# Editing a nanobody against a Phycisphaerae SIS domain protein

The target was an SIS domain-containing protein from a Phycisphaerae bacterium.

Target sequence: MKSHSDHSAAMTRAIEEAGRVPALMMQRVDVLSSVADLLISRLREERKVLTCGNGGSAAEASHLAEELVGRFRADRRALPAVCLCADAAALTCIANDWDYAEVFARQVEAHGAAGDVLIALSTSGRSPSIVRALERGRQRGLTTVGLLGSAGSPAQPLCDLSLTLDGLSAARVQEAHLLAIHLLLEQIDAAFAA

Starting nanobody, numbered sequentially along the chain: QVQLQESGGGLVQAGGSLRLTCALSERLRFVPAVGWFRQPPGKEREFVASLYRISGSTHYTDSVKGRFTISRDNAENTLYLQMNSLKTEDTAVYYCAANGGSEGPESEEYDYWGQGTQVTVSS

Predicted complex (target, then binder):
């Protein structure tokens, strides 16, 4: 009896929290524009994009990379992107033989070149695998981008550009990250349209 | 790795001019905001001027408004501070800084800092 009204109330609060995302993202248009300009510039220079994340953020990292290689909406050439979450054999090998903290960093070492862009997605900004990936990216001359949660995380000072979103749960942060991904892809599609 | 590098400091008489230069590394080319800060002798570091990349908007602390001009050469990836009508109170170590957008372009929290260049204004 009460479980139905309890579900409805909880969902209503979550939807209300999600309703804060557009206003917060409006305050971040300058950093989103900077990330778009960076990506367009580096992709025109034949540099590539590496993406990484854990859990739901791994799914979003994969979505971003897939839409660059494929397309989002506009017909355009394939753009070079690799999601570092996609090769399960690499993930299990690195986690088993070294540490899960190294699963993305070792792939950055193998695939990253100076001028490439690393985009790390992390709602906490504390995951060791994300911190180590960003450190390795900087060491190898990649520009680092963070799609993060609250400001002040350990990942943030390792990012050349970062999106931060205070006052949201992890799920709402991931919804905002998806909006950010779509906004970036729209600008990239427009820049590379035939 | 040096990401911001200031130059152009020195000794100048009151009423004089100096132009400070900050070379930005390529990884910082697209940061949403850049700026100048200064640390007077025996005081805390304070904001001087900022420039937003997209809008081109500039902001200045009241004590330098009308005398200092922040500008940027995007092709050379270089930030400038033109300092005119210098006063002895302008004596400080001047720092170039960049904001990666973590708290928005109006944030006073800058993520990247140069080593500083000394400006000394003699009476």
């Amino acid at each position: 009896m009460k479980s139905h009204s309890d579900h409805s109330a909880a969902m209503t609060r979550a939807i209300e929290e999600a309703g804060r995302v557009p206003a917060l993202m409006m305050q971040r248009v300058d950093v989103l524009s900077s990330v778009a300009d960076l990506l367009i510039s580096r992709l025109r220079e034949e540099r590539k994009v590496l993406t990484c994340g854990n859990g739901g953020s791994a799914a979003e990292a994969s979505h971003l990379a897939e839409e660059l290689v494929g397309r989002f909406r506009a017909d355009r050439r394939a753009l070079p992107a690799v999601c570092l979450c996609a090769d399960a054999a690499a993930l299990t090998c690195i986690a088993n033989d070294w540490d899960y903290a190294e699963v993305f960093a070792r792939q950055v070492e193998a695939h990253g070149a100076a001028g490439d862009v690393l985009i790390a997605l992390s709602t906490s900004g504390r995951s060791p695998s994300i911190v180590r990936a960003l450190e390795r990216g900087r060491q190898r001359g990649l520009t680092t981008v963070g799609l993060l949660g609250s400001a002040g995380s350990p990942a943030q000072p390792l990012c050349d550009l970062s999106l931060t979103l205070d006052g949201l749960s992890a799920a709402r942060v991931q919804e905002a990250h998806l909006l950010a991904i779509h906004l970036l892809l729209e600008q990239i599609d427009a820049a590379f349209a035939a | 790795q040096v990401q911001l590098q200031e130059s152009g400091g020195g000794l100048v008489q009151a009423g004089g001019s100096l132009r400070l230069t900050c070379a930005l590394s390529e990884r910082l080319r697209f940061v949403p905001a850049v700026g100048w800060f200064r640390q007077p002798p025996g005081k805390e570091r304070e904001f001087v001027a900022s420039l937003y990349r997209i809008s081109g908007s500039t902001h200045y602390t009241d004590s330098v408004k009308g005398r200092f001009t922040i500008s940027r050469d995007n092709a050379e990836n270089t930030l400038y501070l033109q300092m005119n009508s210098l006063k002895t109170e302008d004596t400080a170590v001047y720092y170039c800084a960049a904001n990666g957008g973590s708290e928005g372009p109006e944030s006073e929290e800058y993520d990247y800092w140069g080593q500083g260049t000394q400006v000394t204004v003699s009476s």

All structures and outcomes described here were predicted by computation, and none was measured in an experiment.

## 1. Position 30

The edit F to D at position 30, in CDR1, was predicted to be damaging. It traded an aromatic ring for a short acid, but neither version could be placed reliably on the target, so contacts could not explain the loss. The starting sequence remained the working design.

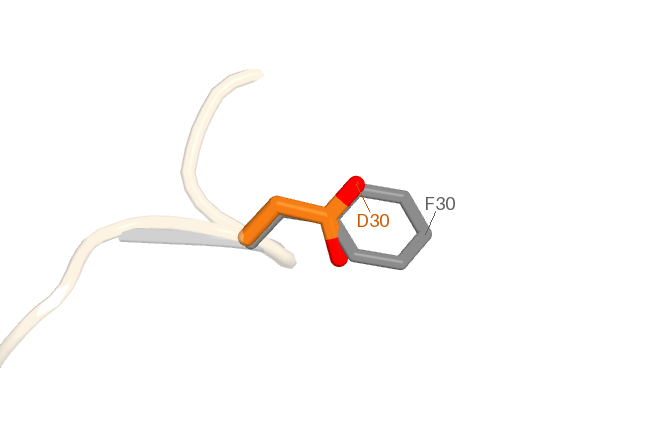
F to D at position 30, with the old binder laid onto the new pose, the old side chain gray, the new one orange, and no target residue (blue in other views) near enough to draw. These views use one predicted model apiece and draw its polar contacts as dashes; the text counts only contacts that most of the models share.

## 2. Position 111

D to Y at position 111, in CDR3, gave a predicted gain and became the working design. The nanobody now had a credible pose, with Y111 hydrogen-bonding to target Q156 and resting against Q156 and P157. Tyrosine probably suited this spot by offering both a flat surface and a polar tip.

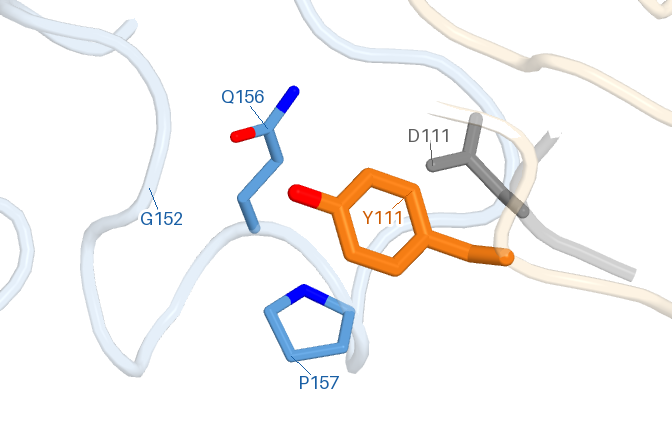
D to Y at position 111, beside target G152, Q156 and P157.

## 3. Position 103

E to P at position 103, in CDR3, was superior by the score and was carried forward. E103 had formed a salt bridge with target R28 but also lay near the like charge of target D166. Proline made no lasting contact. Binder I54 came to rest on target D30, while binder R53 stopped packing against target D37. Relief of repulsion, or a stiffer loop, may have outweighed the lost salt bridge.

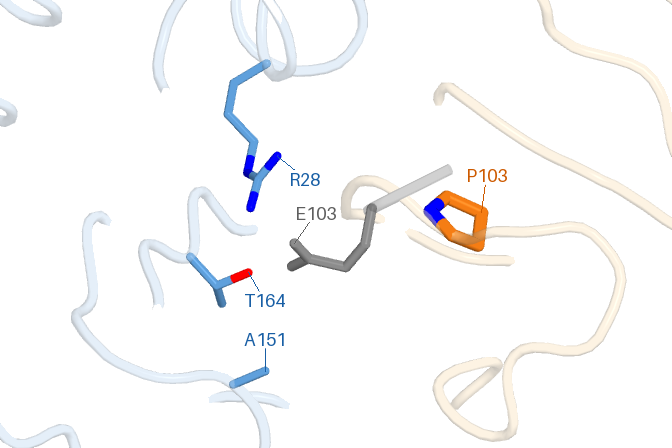
E to P at position 103, with target R28, A151 and T164.

## 4. Position 100

With G to W at position 100, in CDR3, the modelled interaction got much weaker, and the edit was dropped. G100 had made a backbone-to-backbone hydrogen bond with S162, on a target strand. With tryptophan, no reliable pose remained. So close an approach probably left no room for an indole ring.

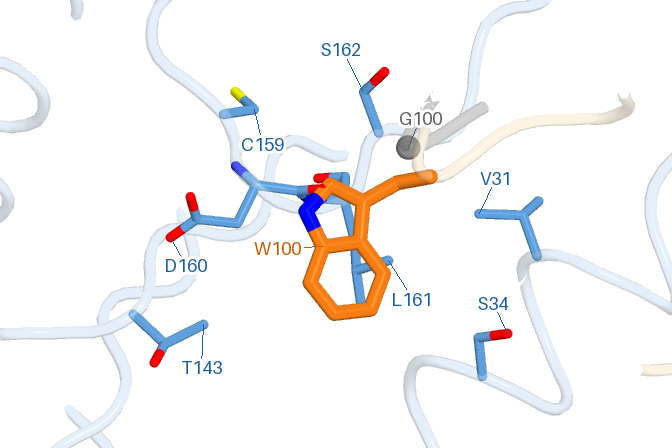
G to W at position 100, laid onto the earlier pose among target V31, S34, T143 and C159 to S162.

## 5. Position 111

Y to D at position 111 was a predicted loss, so tyrosine stayed. Aspartate held no steady contact, giving up the hydrogen bond to target Q156 and the packing on Q156 and P157. It was presumably too short and too polar to stand in for the ring.

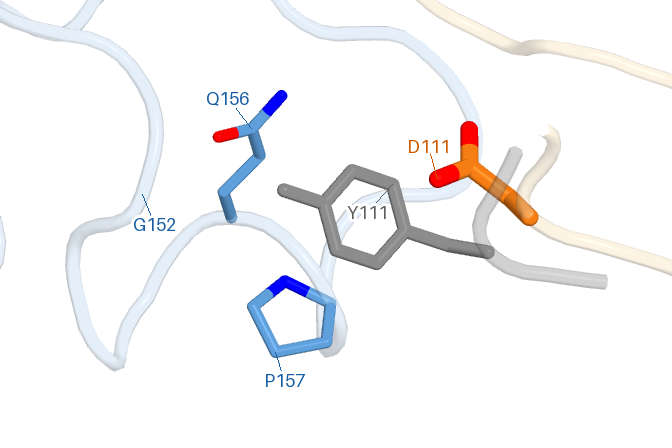
Y to D at position 111, near target G152, Q156 and P157.

## 6. Positions 30, 102 and 111

This design combined F to L at position 30, S to D at position 102 and Y to D at position 111. It was far inferior by the score and was discarded.

In the working design, F30 lay against D37, L38 and S41 of a target helix and hydrogen-bonded through its backbone to S34. Binder S102 rested on target R28, and Y111 on target Q156 and P157. The variant had no dependable pose. Aspartate at 111 had been less costly alone, so the other edits probably added to the harm, though their shares could not be separated.

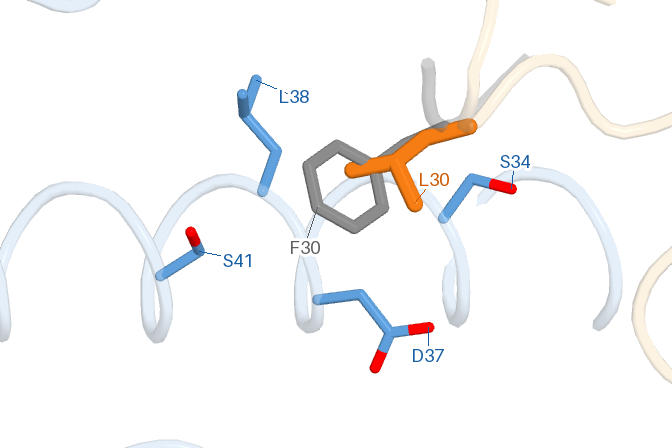
F to L at position 30, with target S34, D37, L38 and S41.

## 7. Positions 31, 101 and 102

V to I at position 31, G to N at position 101 and S to T at position 102 were together predicted to be tolerated, and the working design stood.

In CDR1, V31 had packed against target L161, whereas isoleucine only grazed D160 and L161. In CDR3, G101 had brushed target V31 and S162, and asparagine added hydrogen bonds to T164 and the S162 backbone. Position 102 shifted from target R28 to target V31. The new bonds may have offset the looser packing.

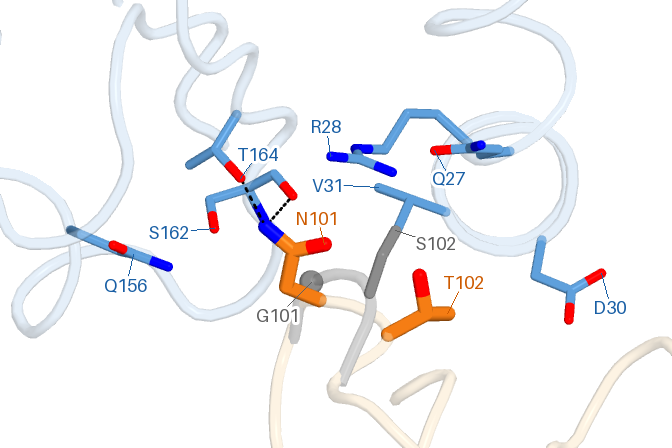
G to N at position 101 and S to T at position 102, with target Q27, R28, D30, V31, Q156, S162 and T164.

## 8. Position 32

The modelled interaction got weaker with P to A at position 32, in CDR1, and proline was retained. Its ring had sat against target D30, V31 and S34, while alanine only skimmed S34 and L161. Binder V31 also lost its packing on target L161, although binder R53 gained some on D37. Proline probably both filled space and held the loop in shape.

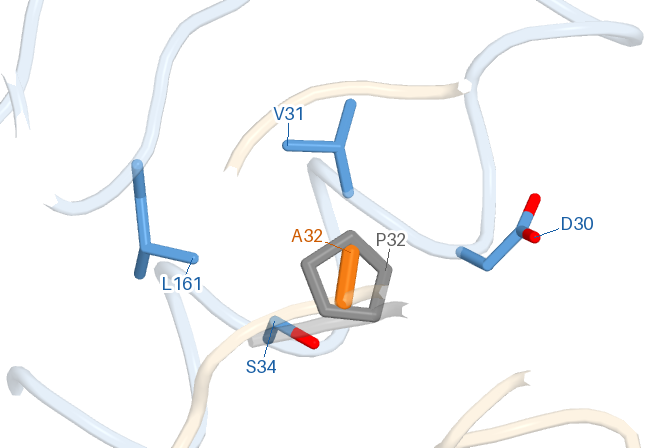
P to A at position 32, with target D30, V31, S34 and L161.

## 9. Position 111

Y to H at position 111 brought no clear predicted gain or loss and was not adopted. Histidine still lay against target Q156, without tyrosine's hydrogen bond or its contact with P157. Set beside the aspartate result, this suggested that ring packing on Q156 mattered more than the hydrogen bond.

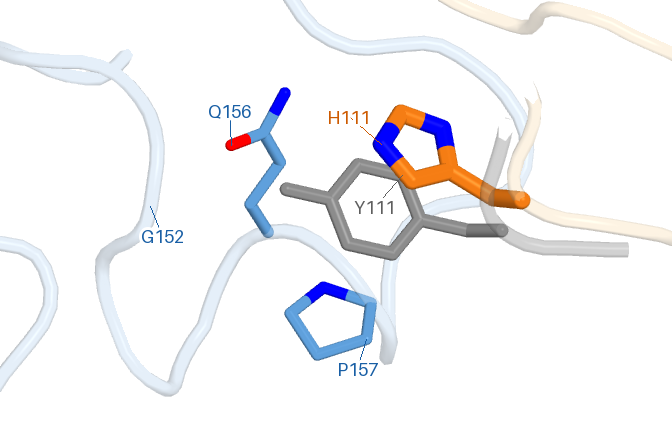
Y to H at position 111, alongside target G152, Q156 and P157.

## 10. Position 27

R to W at position 27, in CDR1, was predicted to be severely damaging, and arginine stayed. Despite lying near the positive charge of target R138, R27 had packed on target D160, formed a salt bridge with it and hydrogen-bonded to the L142 backbone. Tryptophan lay against T143 and D160 with neither polar link. Surface contact apparently could not replace those bonds.

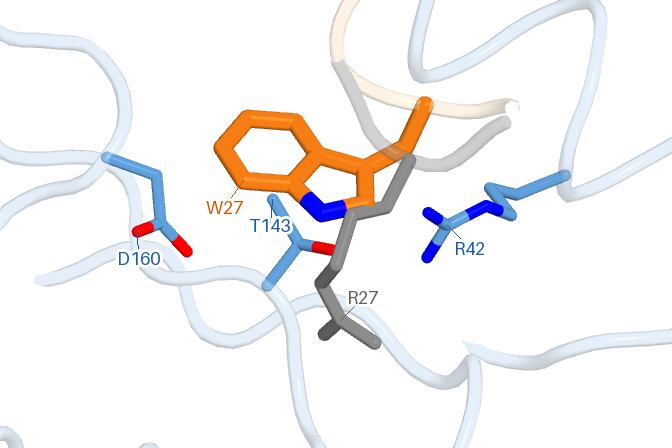
R to W at position 27, with the old binder laid onto the new pose near target R42, T143 and D160.

## 11. Positions 54, 100 and 112

I to Y at position 54, G to D at position 100 and Y to F at position 112 left the design about level by the score, and none was kept.

In CDR2, I54 had packed on target D30 and S33. Tyrosine extended this to S34 and D37, hydrogen-bonding to D37 and the backbones of S33 and S34. D100 kept the backbone bond to target S162 and added another hydrogen bond to it, so glycine was not essential.

In CDR3, Y112 had packed on target R138 and D160 and hydrogen-bonded to R138 and the backbones of C159 and D160. Phenylalanine, lacking the hydroxyl, kept only the D160 packing. Binder R53 lost its hydrogen bond to target S34, while binder S102 gained one to Q156 and binder P103 settled on R28. These shifts may have cancelled out.

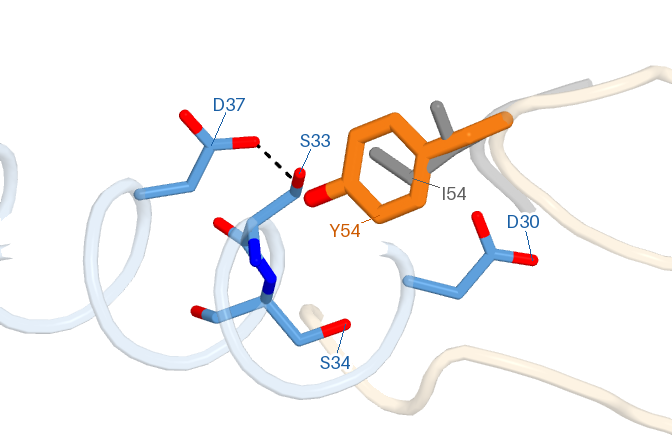
I to Y at position 54, with target D30, S33, S34 and D37.

## 12. Position 53

A large predicted loss followed R to N at position 53, in CDR2, and the edit was rejected. R53 had formed a salt bridge with target D37 while packing on and hydrogen-bonding to S34. Asparagine, shorter and uncharged, made no persistent contact. Binder V31 also slipped off target L161, and binder Y112 lost its bond to the C159 backbone, suggesting that the arginine steadied the wider interface.

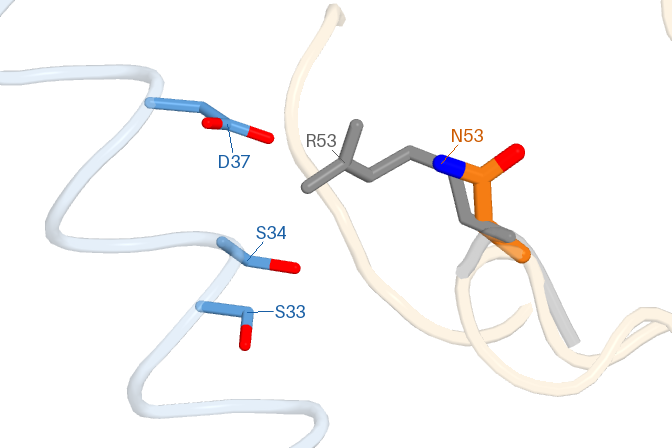
R to N at position 53, with target S33, S34 and D37.

## 13. Positions 52, 54 and 112

Y to R at position 52, I to K at position 54 and Y to V at position 112 were jointly predicted to be advantageous, giving a new working design.

In CDR2, Y52 had only brushed target D30, whereas arginine formed a salt bridge with it. K54 exchanged isoleucine's packing on D30 and S33 for a hydrogen bond to S33. V112 gave up all of tyrosine's contacts with target R138, C159 and D160. Extra positive charge facing a helix bearing D30 and D37 was a plausible benefit, but no edit was tested alone.

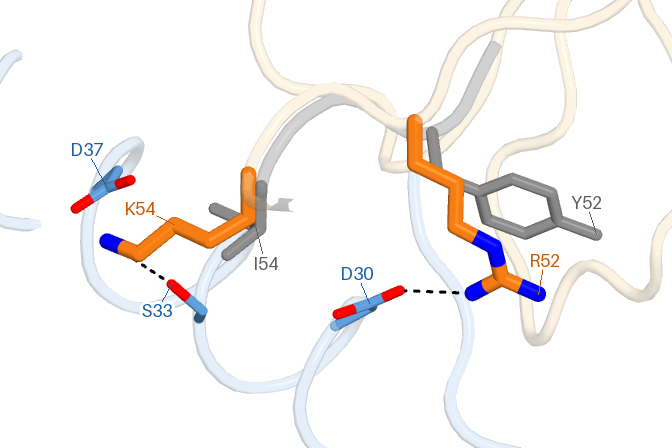
Y to R at position 52 and I to K at position 54, with target D30, S33 and D37.

## 14. Positions 27, 31 and 112

R to V at position 27, V to A at position 31 and V to Y at position 112 made the modelled interaction much weaker, and all were set aside.

V27 packed on target T143 but lost arginine's links to D160 and L142. A31 merely grazed target S34 and L161, where valine had packed on L161. Y112 regained hydrogen bonds to target R138 and D160 and packing on D160, while framework Q3 lost its bond to R138. New contacts from binder R29, R53 and P103 to target S41, S34 and D30, respectively, did not compensate. This design alone could not apportion the loss.

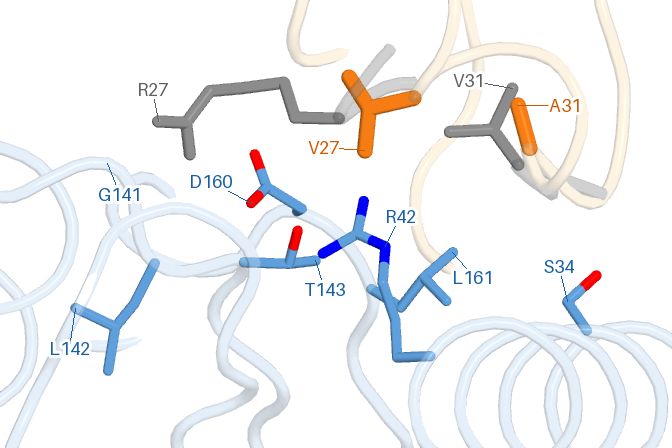
R to V at position 27 and V to A at position 31, with target S34, R42, G141 to T143, D160 and L161.

## 15. Position 27

On its own, R to V at position 27 was inferior by the score, and arginine was kept. Valine made only glancing contact with target R42, T143 and D160, although binder R29 gained a hydrogen bond to target S41. As with tryptophan, losing the D160 salt bridge and the L142 backbone bond was the likely cost.

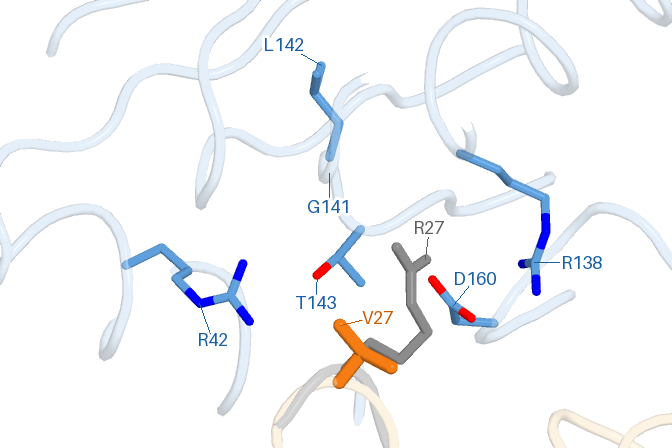
R to V at position 27, with target R42, R138, G141 to T143 and D160.

## 16. Position 31

V to A at position 31 was predicted to be tolerated, with no clear change, so valine remained. Packing on target L161 dwindled to light contact with L161 and S34, while binder R53 gained packing on D37. Of the three edits in design 14, the one at position 27 was therefore a likelier culprit than this one, though alone it had caused a smaller loss.

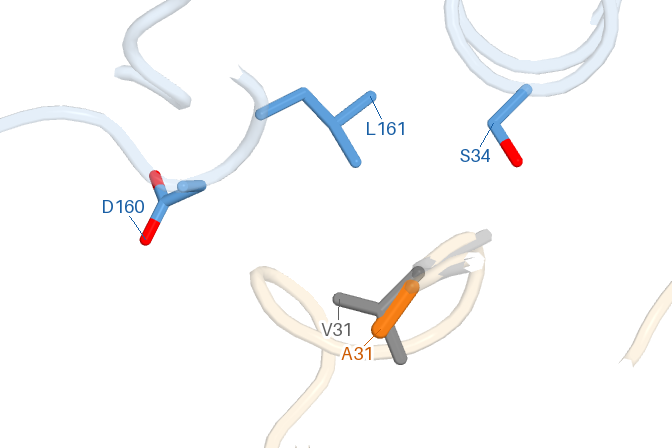
V to A at position 31, with target S34, D160 and L161.

## What the predictions favored

Design 13 was the best overall, far superior to the start by the score, with a moderately confident predicted interface. It carried Y to R at position 52, I to K at position 54, E to P at position 103, D to Y at position 111 and Y to V at position 112.

Final sequence: QVQLQESGGGLVQAGGSLRLTCALSERLRFVPAVGWFRQPPGKEREFVASLRRKSGSTHYTDSVKGRFTISRDNAENTLYLQMNSLKTEDTAVYYCAANGGSPGPESEEYYVWGQGTQVTVSS

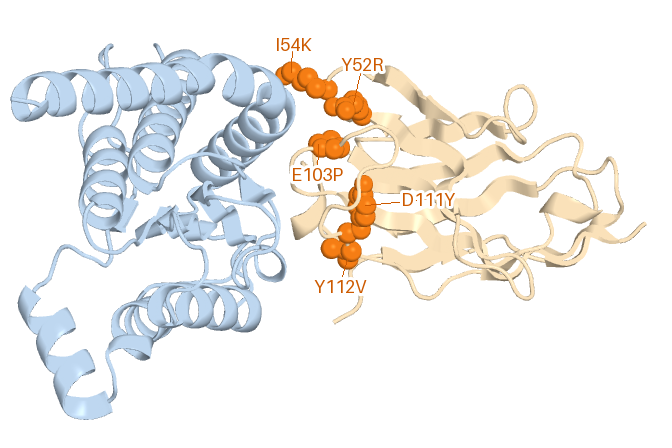
The final complex, with the target pale blue, the binder pale orange and the side chains that differ from the start as orange spheres.

The predictions favored long, positive side chains facing the target's aspartates. Binder R27 paired with D160 and R53 with D37, and every replacement of either was a predicted loss. R52 on target D30 and K54 on S33 fitted that pattern, though their support came only from a combined design.

In CDR1, the models favored proline at 32 against target D30 and V31, and placed the F30 ring over D37, L38 and S41. Position 31, beside target L161, was more forgiving. In CDR3, position 100 met the S162 backbone and appeared to need a small residue, while proline was preferred to glutamate at 103. Tyrosine or histidine suited 111, although Y111 was not among the final model's steady contacts. Binder Q3 and S102 added hydrogen bonds to target R138 and R28, respectively.

The predictions argued against removing the arginines at 27 or 53, trimming the proline at 32, putting a bulky ring at 100, or placing aspartate at 111.